The target is a coil containing protein from unclassified Caudoviricetes.

Target sequence: MKDYLAMMLDGASMIMTGNGKYHILYKGVKHELDVFDASRIRKHPSIKKSRSNVWVQRKPRFRSGAQRYF

Starting antibody Fv, numbered sequentially along each chain: VH: EVQLVESGGDLVKPGGSLKLSCAASGFTFSNWAMSWVRQTPDKRLEWVATISDDGSKTYYPDTVKGRFTISRDNAKNTLYLQMSSLKSEDTAMYYCTRFMGQGNIGLGAVNYWGQGTSVTVSS VL: NIMMTQSPSSLAVSAGEKVTMNCKSSQSLYDSELKENLLAWYQQKPGQSPKLLIYWASRRISGVPDRFTGSGSGTDFTLTISSVQTEDLAVYYCHQSYNGAITTFGGGTKLEIK

The predicted pose of the binder on its target:
């Protein structure tokens, strides 16, 4: 399995097109995701929806007492 | 292409001071937290310092706290490590590293490493 | 501090063989908010800087061959190379960042190819 999550963490966005297909553009390469991989990205706690068809990395927050975030 | 290039490593005597620099390119430097990691002659890796993306938070292990200061200049895309009161156990290759994930500190990994700059503390 | 212990300290195998190396932490590395184990594996080939192979215990970085597999959870983690290649000669380090910026590395496992 390609590591799409690492691409997202490196600043890429995942985009759903009008035909319901998902892709990530990373370092000039278009990566089309199957429905299972796209679902895993959308549901991961490090990922947020930026617009109706765009997902990006969630910026972490420092949490008191644990140096944790999300 | 992400690049991290360290400089400023040298031979110094115990009690001396040294400032390391790391020039960053190929990414928006101000969006990422950065760290220094050193490798001692026995090949052990040791975390040395971490700084947040905007420079507002710094972190050190007890082994260097009070002697080392991490800093950054986001306008110059440069990370620094000011070392003082140097000891023989500070002898190591010092690596500039970038944390995985924008704004992340301690997301389980550093994903880019420079080539390192060598510091030797010897009488 | 979270102590990281790697074993074995070194091993030698022939090309094509399967190798397993272990990393144990003194406390759980599982983050219930992120739902990930905050452990990474690095490869350092002779004369080179370390390179990230695996993050969050089991996730390969893009470009890392499929023969590298990270597994485990909690306190016990494993790096497996299913069919060792000559270019895999390196020291392998595990690394925790469960406490955020306060991180520790294991002592390394040196892999040699006969």
């Amino acid at each position: 399995m390609k590591d799409y999550l690492a691409m997202m963490l490196d600043g890429a966005s995942m985009i759903m097109t009008g035909n319901g297909k998902y892709h990530i553009l990373y370092k000039g390469v278009k990566h089309e995701l199957d429905v299972f991989d796209a679902s895993r990205i959308r549901k991961h706690p490090s990922i947020k929806k930026s617009r109706s068809n765009v997902w990006v990395q969630r910026k972490p927050r420092f949490r008191s007492g644990a140096q944790r975030y999300f | 292409e992400v690049q991290l290039v360290e400089s400023g490593g040298d031979l110094v005597k115990p009690g001396g001071s040294l400032k390391l620099s790391c020039a960053a390119s190929g990414f928006t430097f101000s969006n990422w937290a950065m760290s220094w990691v050193r490798q001692t002659p026995d090949k052990r890796l040791e975390w040395v310092a971490t700084i947040s993306d905007d420079g507002s938070k710094t972190y050190y292990p007890d082994t260097v706290k009070g002697r080392f200061t991490i800093s950054r200049d986001n306008a110059k895309n440069t990370l620094y490590l000011q070392m003082s009161s140097l000891k023989s156990e500070d002898t190591a290759m010092y690596y500039c590293t970038r944390f995985m994930g924008q704004g992340n500190i301690g997301l389980g990994a550093v994903n880019y490493w420079g080539q390192g700059t060598s510091v030797t503390v010897s009488s | 501090n979270i102590m990281m212990t790697q074993s074995p300290s070194s091993l030698a195998v022939s090309a094509g063989e399967k190798v397993t190396m272990n990393c144990k932490s003194s406390q759980s590395l599982y983050d219930s908010e992120l739902k990930e184990n905050l452990l990474a594996w690095y490869q350092q080939k002779p004369g080179q800087s370390p390179k990230l192979l695996i993050y969050w215990a089991s996730r390969r970085i893009s470009g890392v061959p499929d023969r590298f597999t990270g597994s485990g959870s909690g306190t016990d983690f494993t790096l497996t190379i299913s069919s060792v290649q000559t270019e895999d000669l390196a020291v392998y380090y595990c690394h925790q960042s469960y406490n955020g910026a306060i991180t520790t590395f294991g002592g390394g496992t040196k892999l040699e190819i006969k």

All the structures and binding effects described here come from computer prediction, not from experiments.

What does heavy R98Y + heavy L107F + light D31P do? Predicted binding is sharply reduced. In the parent, heavy R98 forms a salt bridge with target D10, heavy L107 rests on target L9, Y69 and F70, and light D31 grazes target R68. The mutant cannot be placed reliably. Losing the charge pair may matter, but the three effects are inseparable.

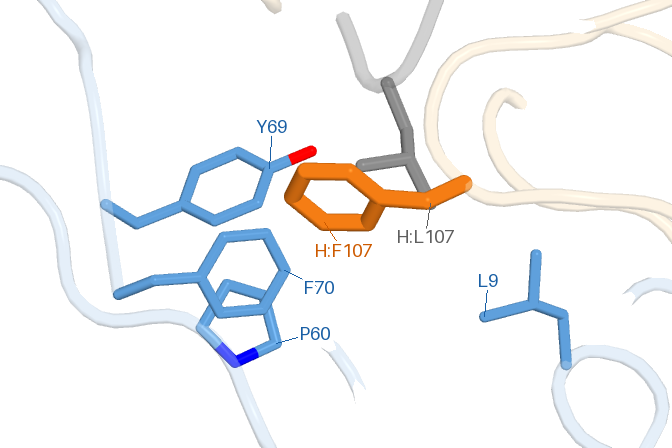
Heavy L107F laid onto the parent's pose by target L9, P60, Y69 and F70, with the old side chain gray, the new one orange and the target blue. Throughout, dashed lines are the polar contacts of just the one model drawn; a bond that most other predictions lack is treated as absent in the text.

How does heavy G103L + light L34I + light R60E compare with the parent? It is less likely to bind, by the model. Light L34 in CDR-L1 lies against target H44, S46 and F70, while heavy G103 and light R60 only brush target P60 and D3, respectively. The new pose is uncertain; added bulk, altered branching or the reversed charge could each be responsible.

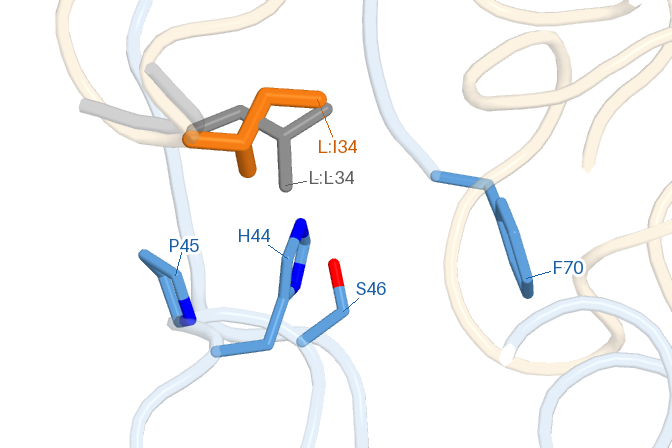
Light L34I with target H44, P45, S46 and F70.

What about heavy Q102R + light L34Y + light I61A? The combination is predicted to impair binding. The parent's heavy Q102 hydrogen-bonds through its backbone to target Q57, and light I61 skims target D3 and A6. Tyrosine might crowd the site of light L34, but no dependable pose shows which substitution is at fault.

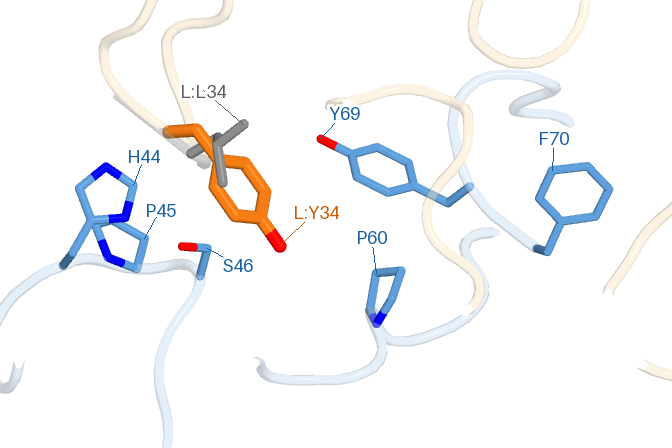
Light L34Y among target H44, S46, Y69 and F70.

What follows from heavy N111F in CDR-H3? Predicted binding is much weaker. The asparagine has no steady target contact, and the mutant has no settled pose, so contacts offer no explanation. A large ring may disturb the loop's shape.

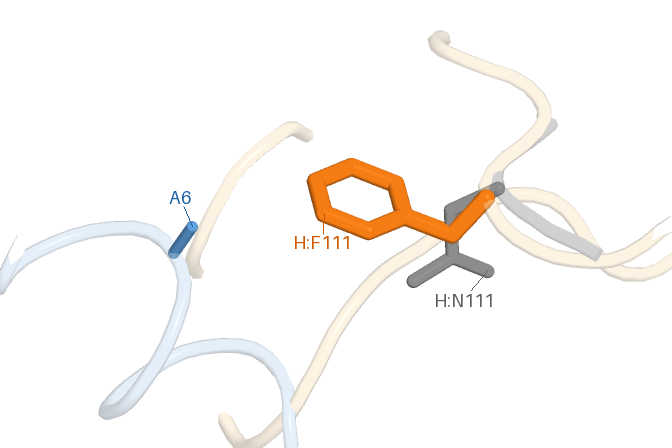
Heavy N111F laid onto the parent's pose near target A6.

How does light E36T in CDR-L1 fare? It is predicted to be damaging. The glutamate both hydrogen-bonds to and leans on target H44. Threonine is shorter and uncharged, so it may not replace that interaction, though its placement is uncertain.

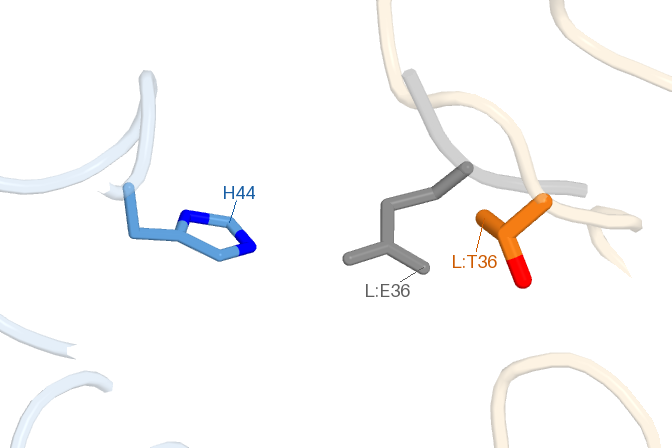
Light E36T beside target H44.

And light E36Y? Predicted binding is again weaker than the parent's, with no reliable pose. Tyrosine has reach and a hydroxyl, so both results together suggest that target H44 favors glutamate's carboxylate and flexibility.

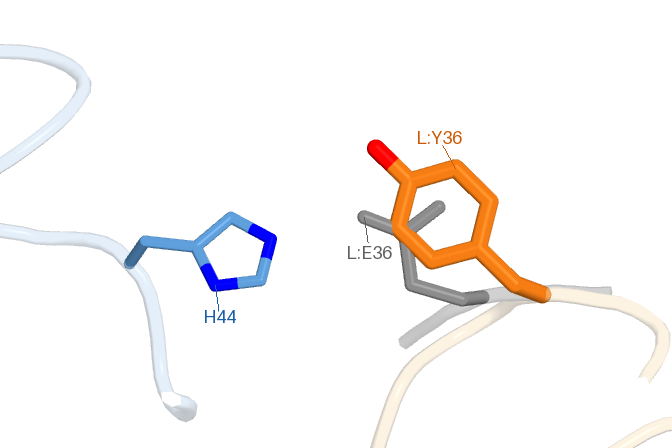
Light E36Y beside target H44.

What is the effect of light I61T in CDR-L2? The model makes binding less likely and leaves the pose unresolved. Slight contact with target D3 and A6 hardly explains this. Isoleucine's hydrophobic bulk, also removed by the earlier alanine, may support the loop.

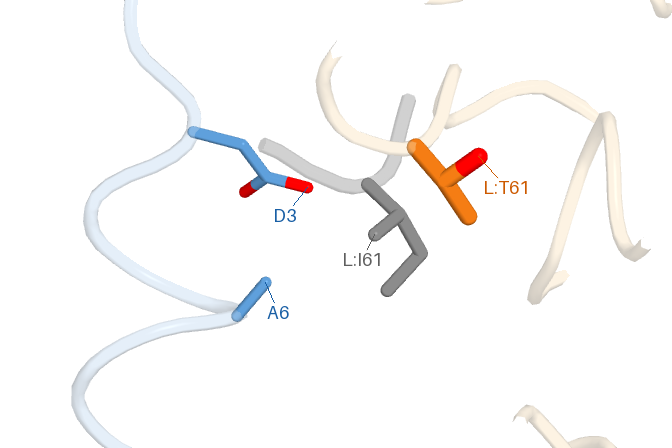
Light I61T near target D3 and A6.

What happens with heavy M100Q in CDR-H3? Predicted binding is reduced. Methionine nestles against L9 in a target helix. The mutant's position is unclear, but a polar amide is plausibly a poorer partner for leucine.

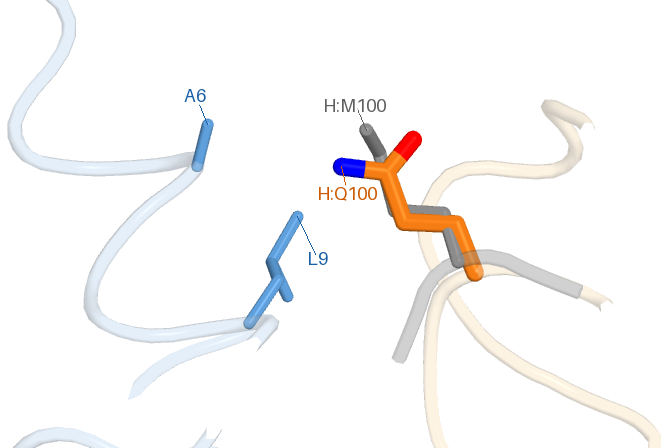
Heavy M100Q laid onto the parent's pose by target A6 and L9.

How about its neighbor, heavy G101Y? This is predicted to be severely damaging. The glycine lightly touches target L9 and Q57, and the mutant finds no clear pose. There may be no room for a ring, or the loop may need glycine's backbone freedom.

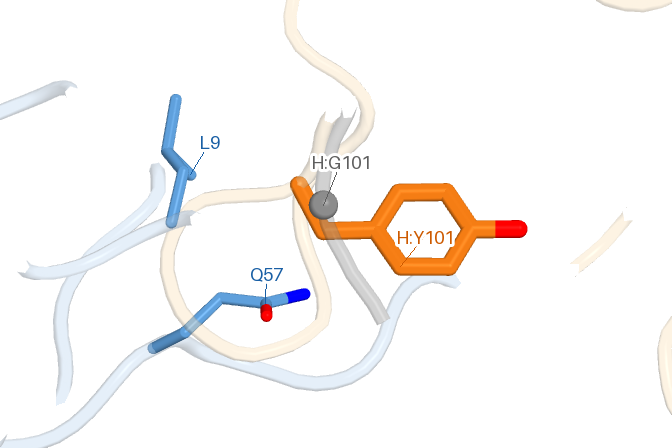
Heavy G101Y laid onto the parent's pose by target L9 and Q57.

What does light S62K in CDR-L2 do? Predicted binding is greatly reduced. Serine makes only glancing contact with target D3, which explains little. A long, positive side chain might be unwelcome near target K27, but no trustworthy pose confirms this.

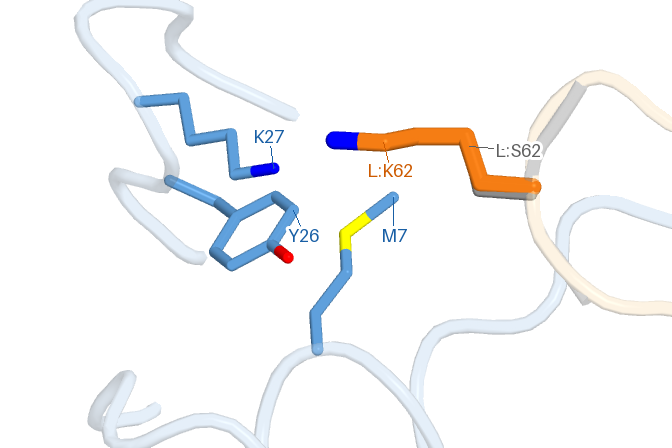
Light S62K laid onto the parent's pose near target M7, Y26 and K27.

How does heavy D53Q in CDR-H2 compare? It is predicted to impair binding. Aspartate forms a salt bridge with target K59, which neutral glutamine cannot do. That is a plausible cause, although the new pose is uncertain.

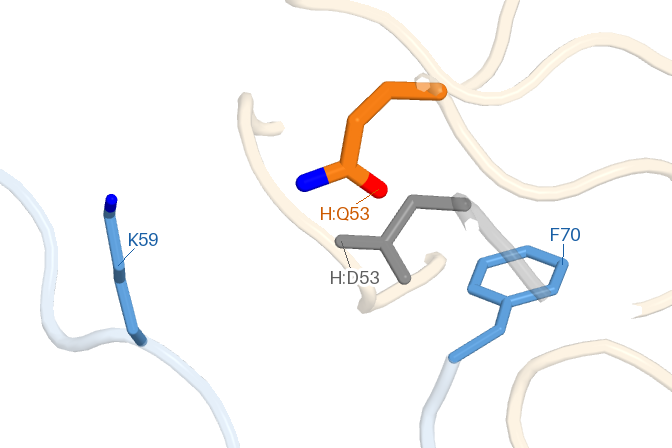
Heavy D53Q with target K59 and F70.

What comes of heavy L107I + heavy Y112T + light G100V? Predicted binding is weaker, and the arrangement is unresolved. The mutant reshapes heavy L107's hydrophobic contact, shortens the tyrosine that hydrogen-bonds to target K27, and adds bulk where light G100 grazes target Q67. None can be blamed individually.

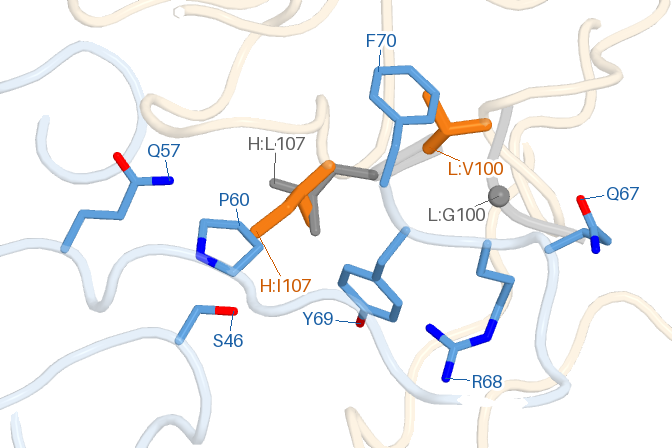
Heavy L107I and light G100V with target P60, Q67, Y69 and F70.

And heavy W32Y + heavy Q102R + light I102S? This mutant is less likely to bind, by the model, and has no firm pose. Heavy W32 in CDR-H1 covers target D10, which tyrosine's smaller ring might do less well; light I102 has no lasting target contact. Heavy Q102R recurs here, but is never tested alone.

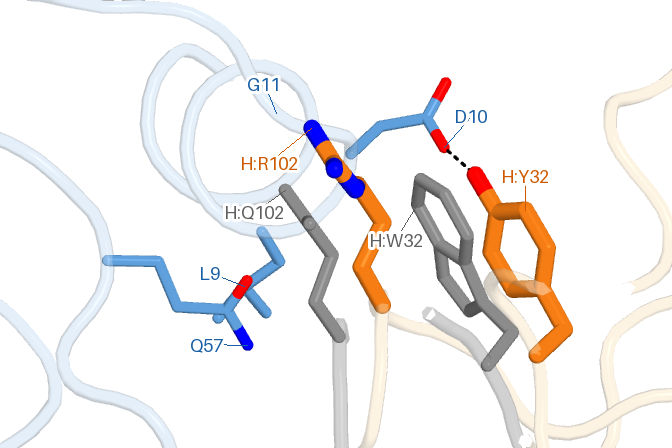
Heavy Q102R and heavy W32Y with target L9, D10, G11 and Q57.

What is the effect of light A101G in CDR-L3? Predicted binding is greatly improved, and this mutant becomes the parent. Neither residue contacts the target steadily. Elsewhere, light E33 gains a hydrogen bond to the backbone of target F70, while heavy Y112 loses its bond to target K27. The benefit seems indirect: glycine may let the loops settle differently.

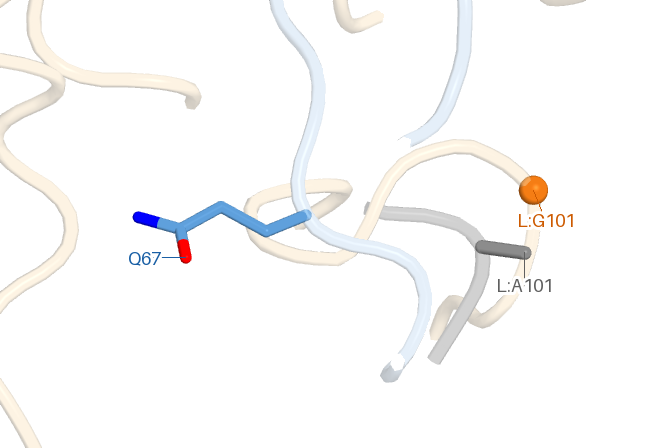
Light A101G near target Q67.

How does heavy Q102H + light E33Y + light E36L fare against this parent? Predicted binding is far weaker, with no reliable pose. Light E33 lies on target Y69 and F70 and bonds to the latter's backbone, while light E36 bonds to target H44. Removing both carboxylates may be costly, but heavy Q102, bonded to target Q57, changes too.

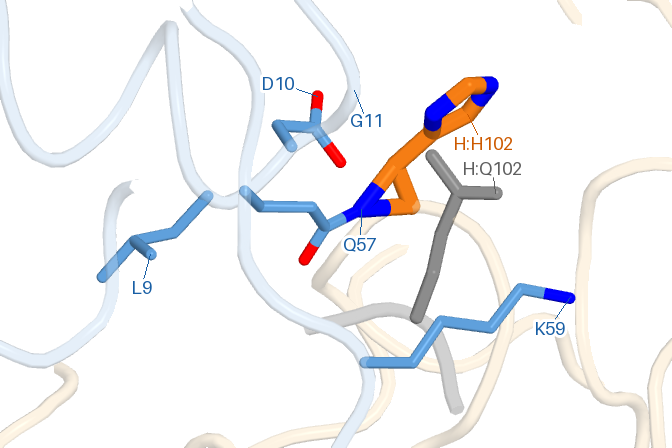
Heavy Q102H with target L9, D10, Q57 and K59.

What does heavy N104Q in CDR-H3 do? It is predicted to be advantageous and is carried forward. Asparagine only brushes target P60, R61 and F62. Glutamine lies against target R61 and F62, hydrogen-bonds to the backbone of target F62, and pairs backbone to backbone with target P60. One extra methylene apparently brings the amide within reach.

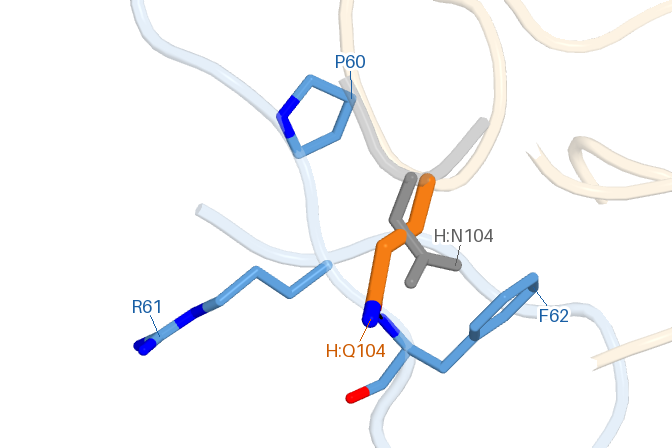
Heavy N104Q along target P60, R61 and F62.

What about heavy I105F + heavy N111T + light S97G? The set is predicted to improve binding, and all three join the parent. Heavy I105 touches target F62 and R68; phenylalanine keeps only the former, a plausible ring-on-ring fit. Heavy T111 drops a faint contact with target D10, and its small size may be why it is accepted where phenylalanine was not. Light G97, like the serine, grazes target R68. Heavy W32 gains target G11, while heavy Y59 loses target F62 and heavy Q104 loses target R61. No single substitution can take the credit.

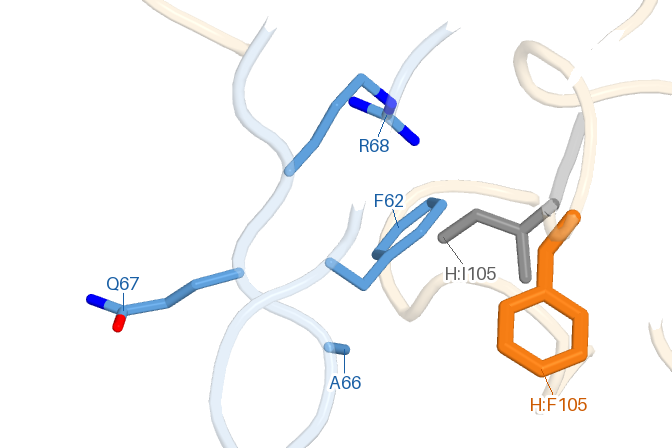
Heavy I105F with target F62, A66, Q67 and R68.

What happens with heavy A33G in CDR-H1? Predicted binding is essentially unchanged, so the parent stays. Neither residue engages the target steadily, and a new hydrogen bond from heavy K57 to the backbone of target F62 brings no evident benefit.

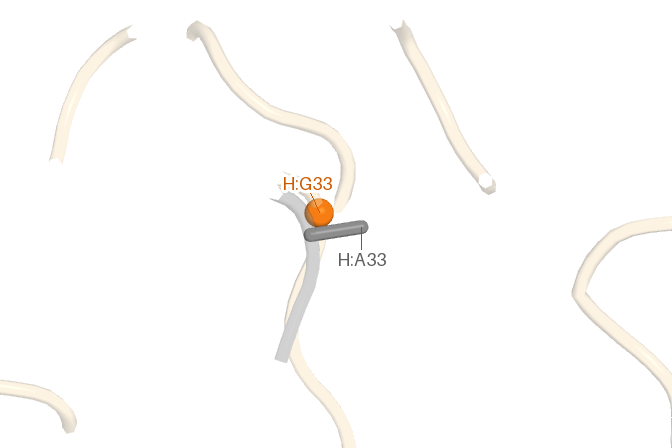
Heavy A33G, with no target residue close enough to draw.

The best design overall is light A101G + heavy N104Q + heavy I105F + heavy N111T + light S97G, with a confidently modelled interface and much stronger predicted binding than the start.

Its sequence: VH: EVQLVESGGDLVKPGGSLKLSCAASGFTFSNWAMSWVRQTPDKRLEWVATISDDGSKTYYPDTVKGRFTISRDNAKNTLYLQMSSLKSEDTAMYYCTRFMGQGQFGLGAVTYWGQGTSVTVSS VL: NIMMTQSPSSLAVSAGEKVTMNCKSSQSLYDSELKENLLAWYQQKPGQSPKLLIYWASRRISGVPDRFTGSGSGTDFTLTISSVQTEDLAVYYCHQGYNGGITTFGGGTKLEIK

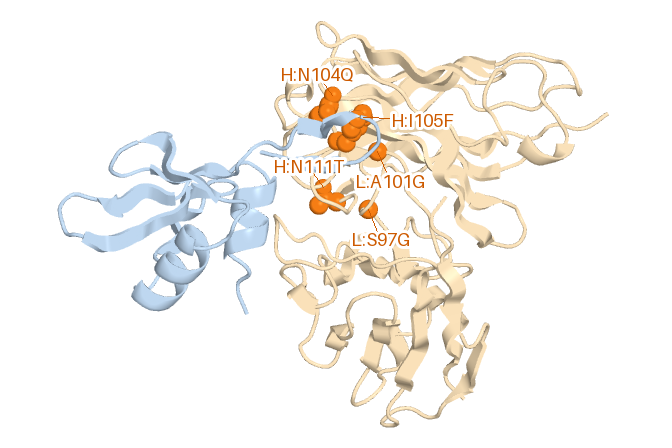
The whole final complex, with the target pale blue, the binder pale orange and side chains that differ from the start as orange spheres.

What does this target want from a binder? Along its helix, the predictions favor hydrophobic and aromatic cover for target L5, A6 and L9 from heavy M100, light Y55 and light W56. Target D10 takes a positive charge from heavy R98 and rings from heavy W32 and Y112. Acidic light E36 suits target H44, and light D31 pairs with target R68. Heavy L107 and light L34 supply aliphatic contact with target F70.

In CDR-H3, the predictions favor glycine at heavy 101, whose backbone bonds to target L9, and glutamine at heavy 104, which reaches the backbone of target F62. Heavy Q102 bonds to target Q57 and K59, and heavy F105 meets target F62, though neither is tested alone. Glycine at light 101 is strongly favored without a steady contact of its own.

The predictions argue against large rings at heavy 101 and 111, lysine at light 62, polar replacements for heavy M100 or light I61, and neutralizing light E36. Neutralizing heavy D53 is also disfavored in the starting design, although its salt bridge is absent from the final model.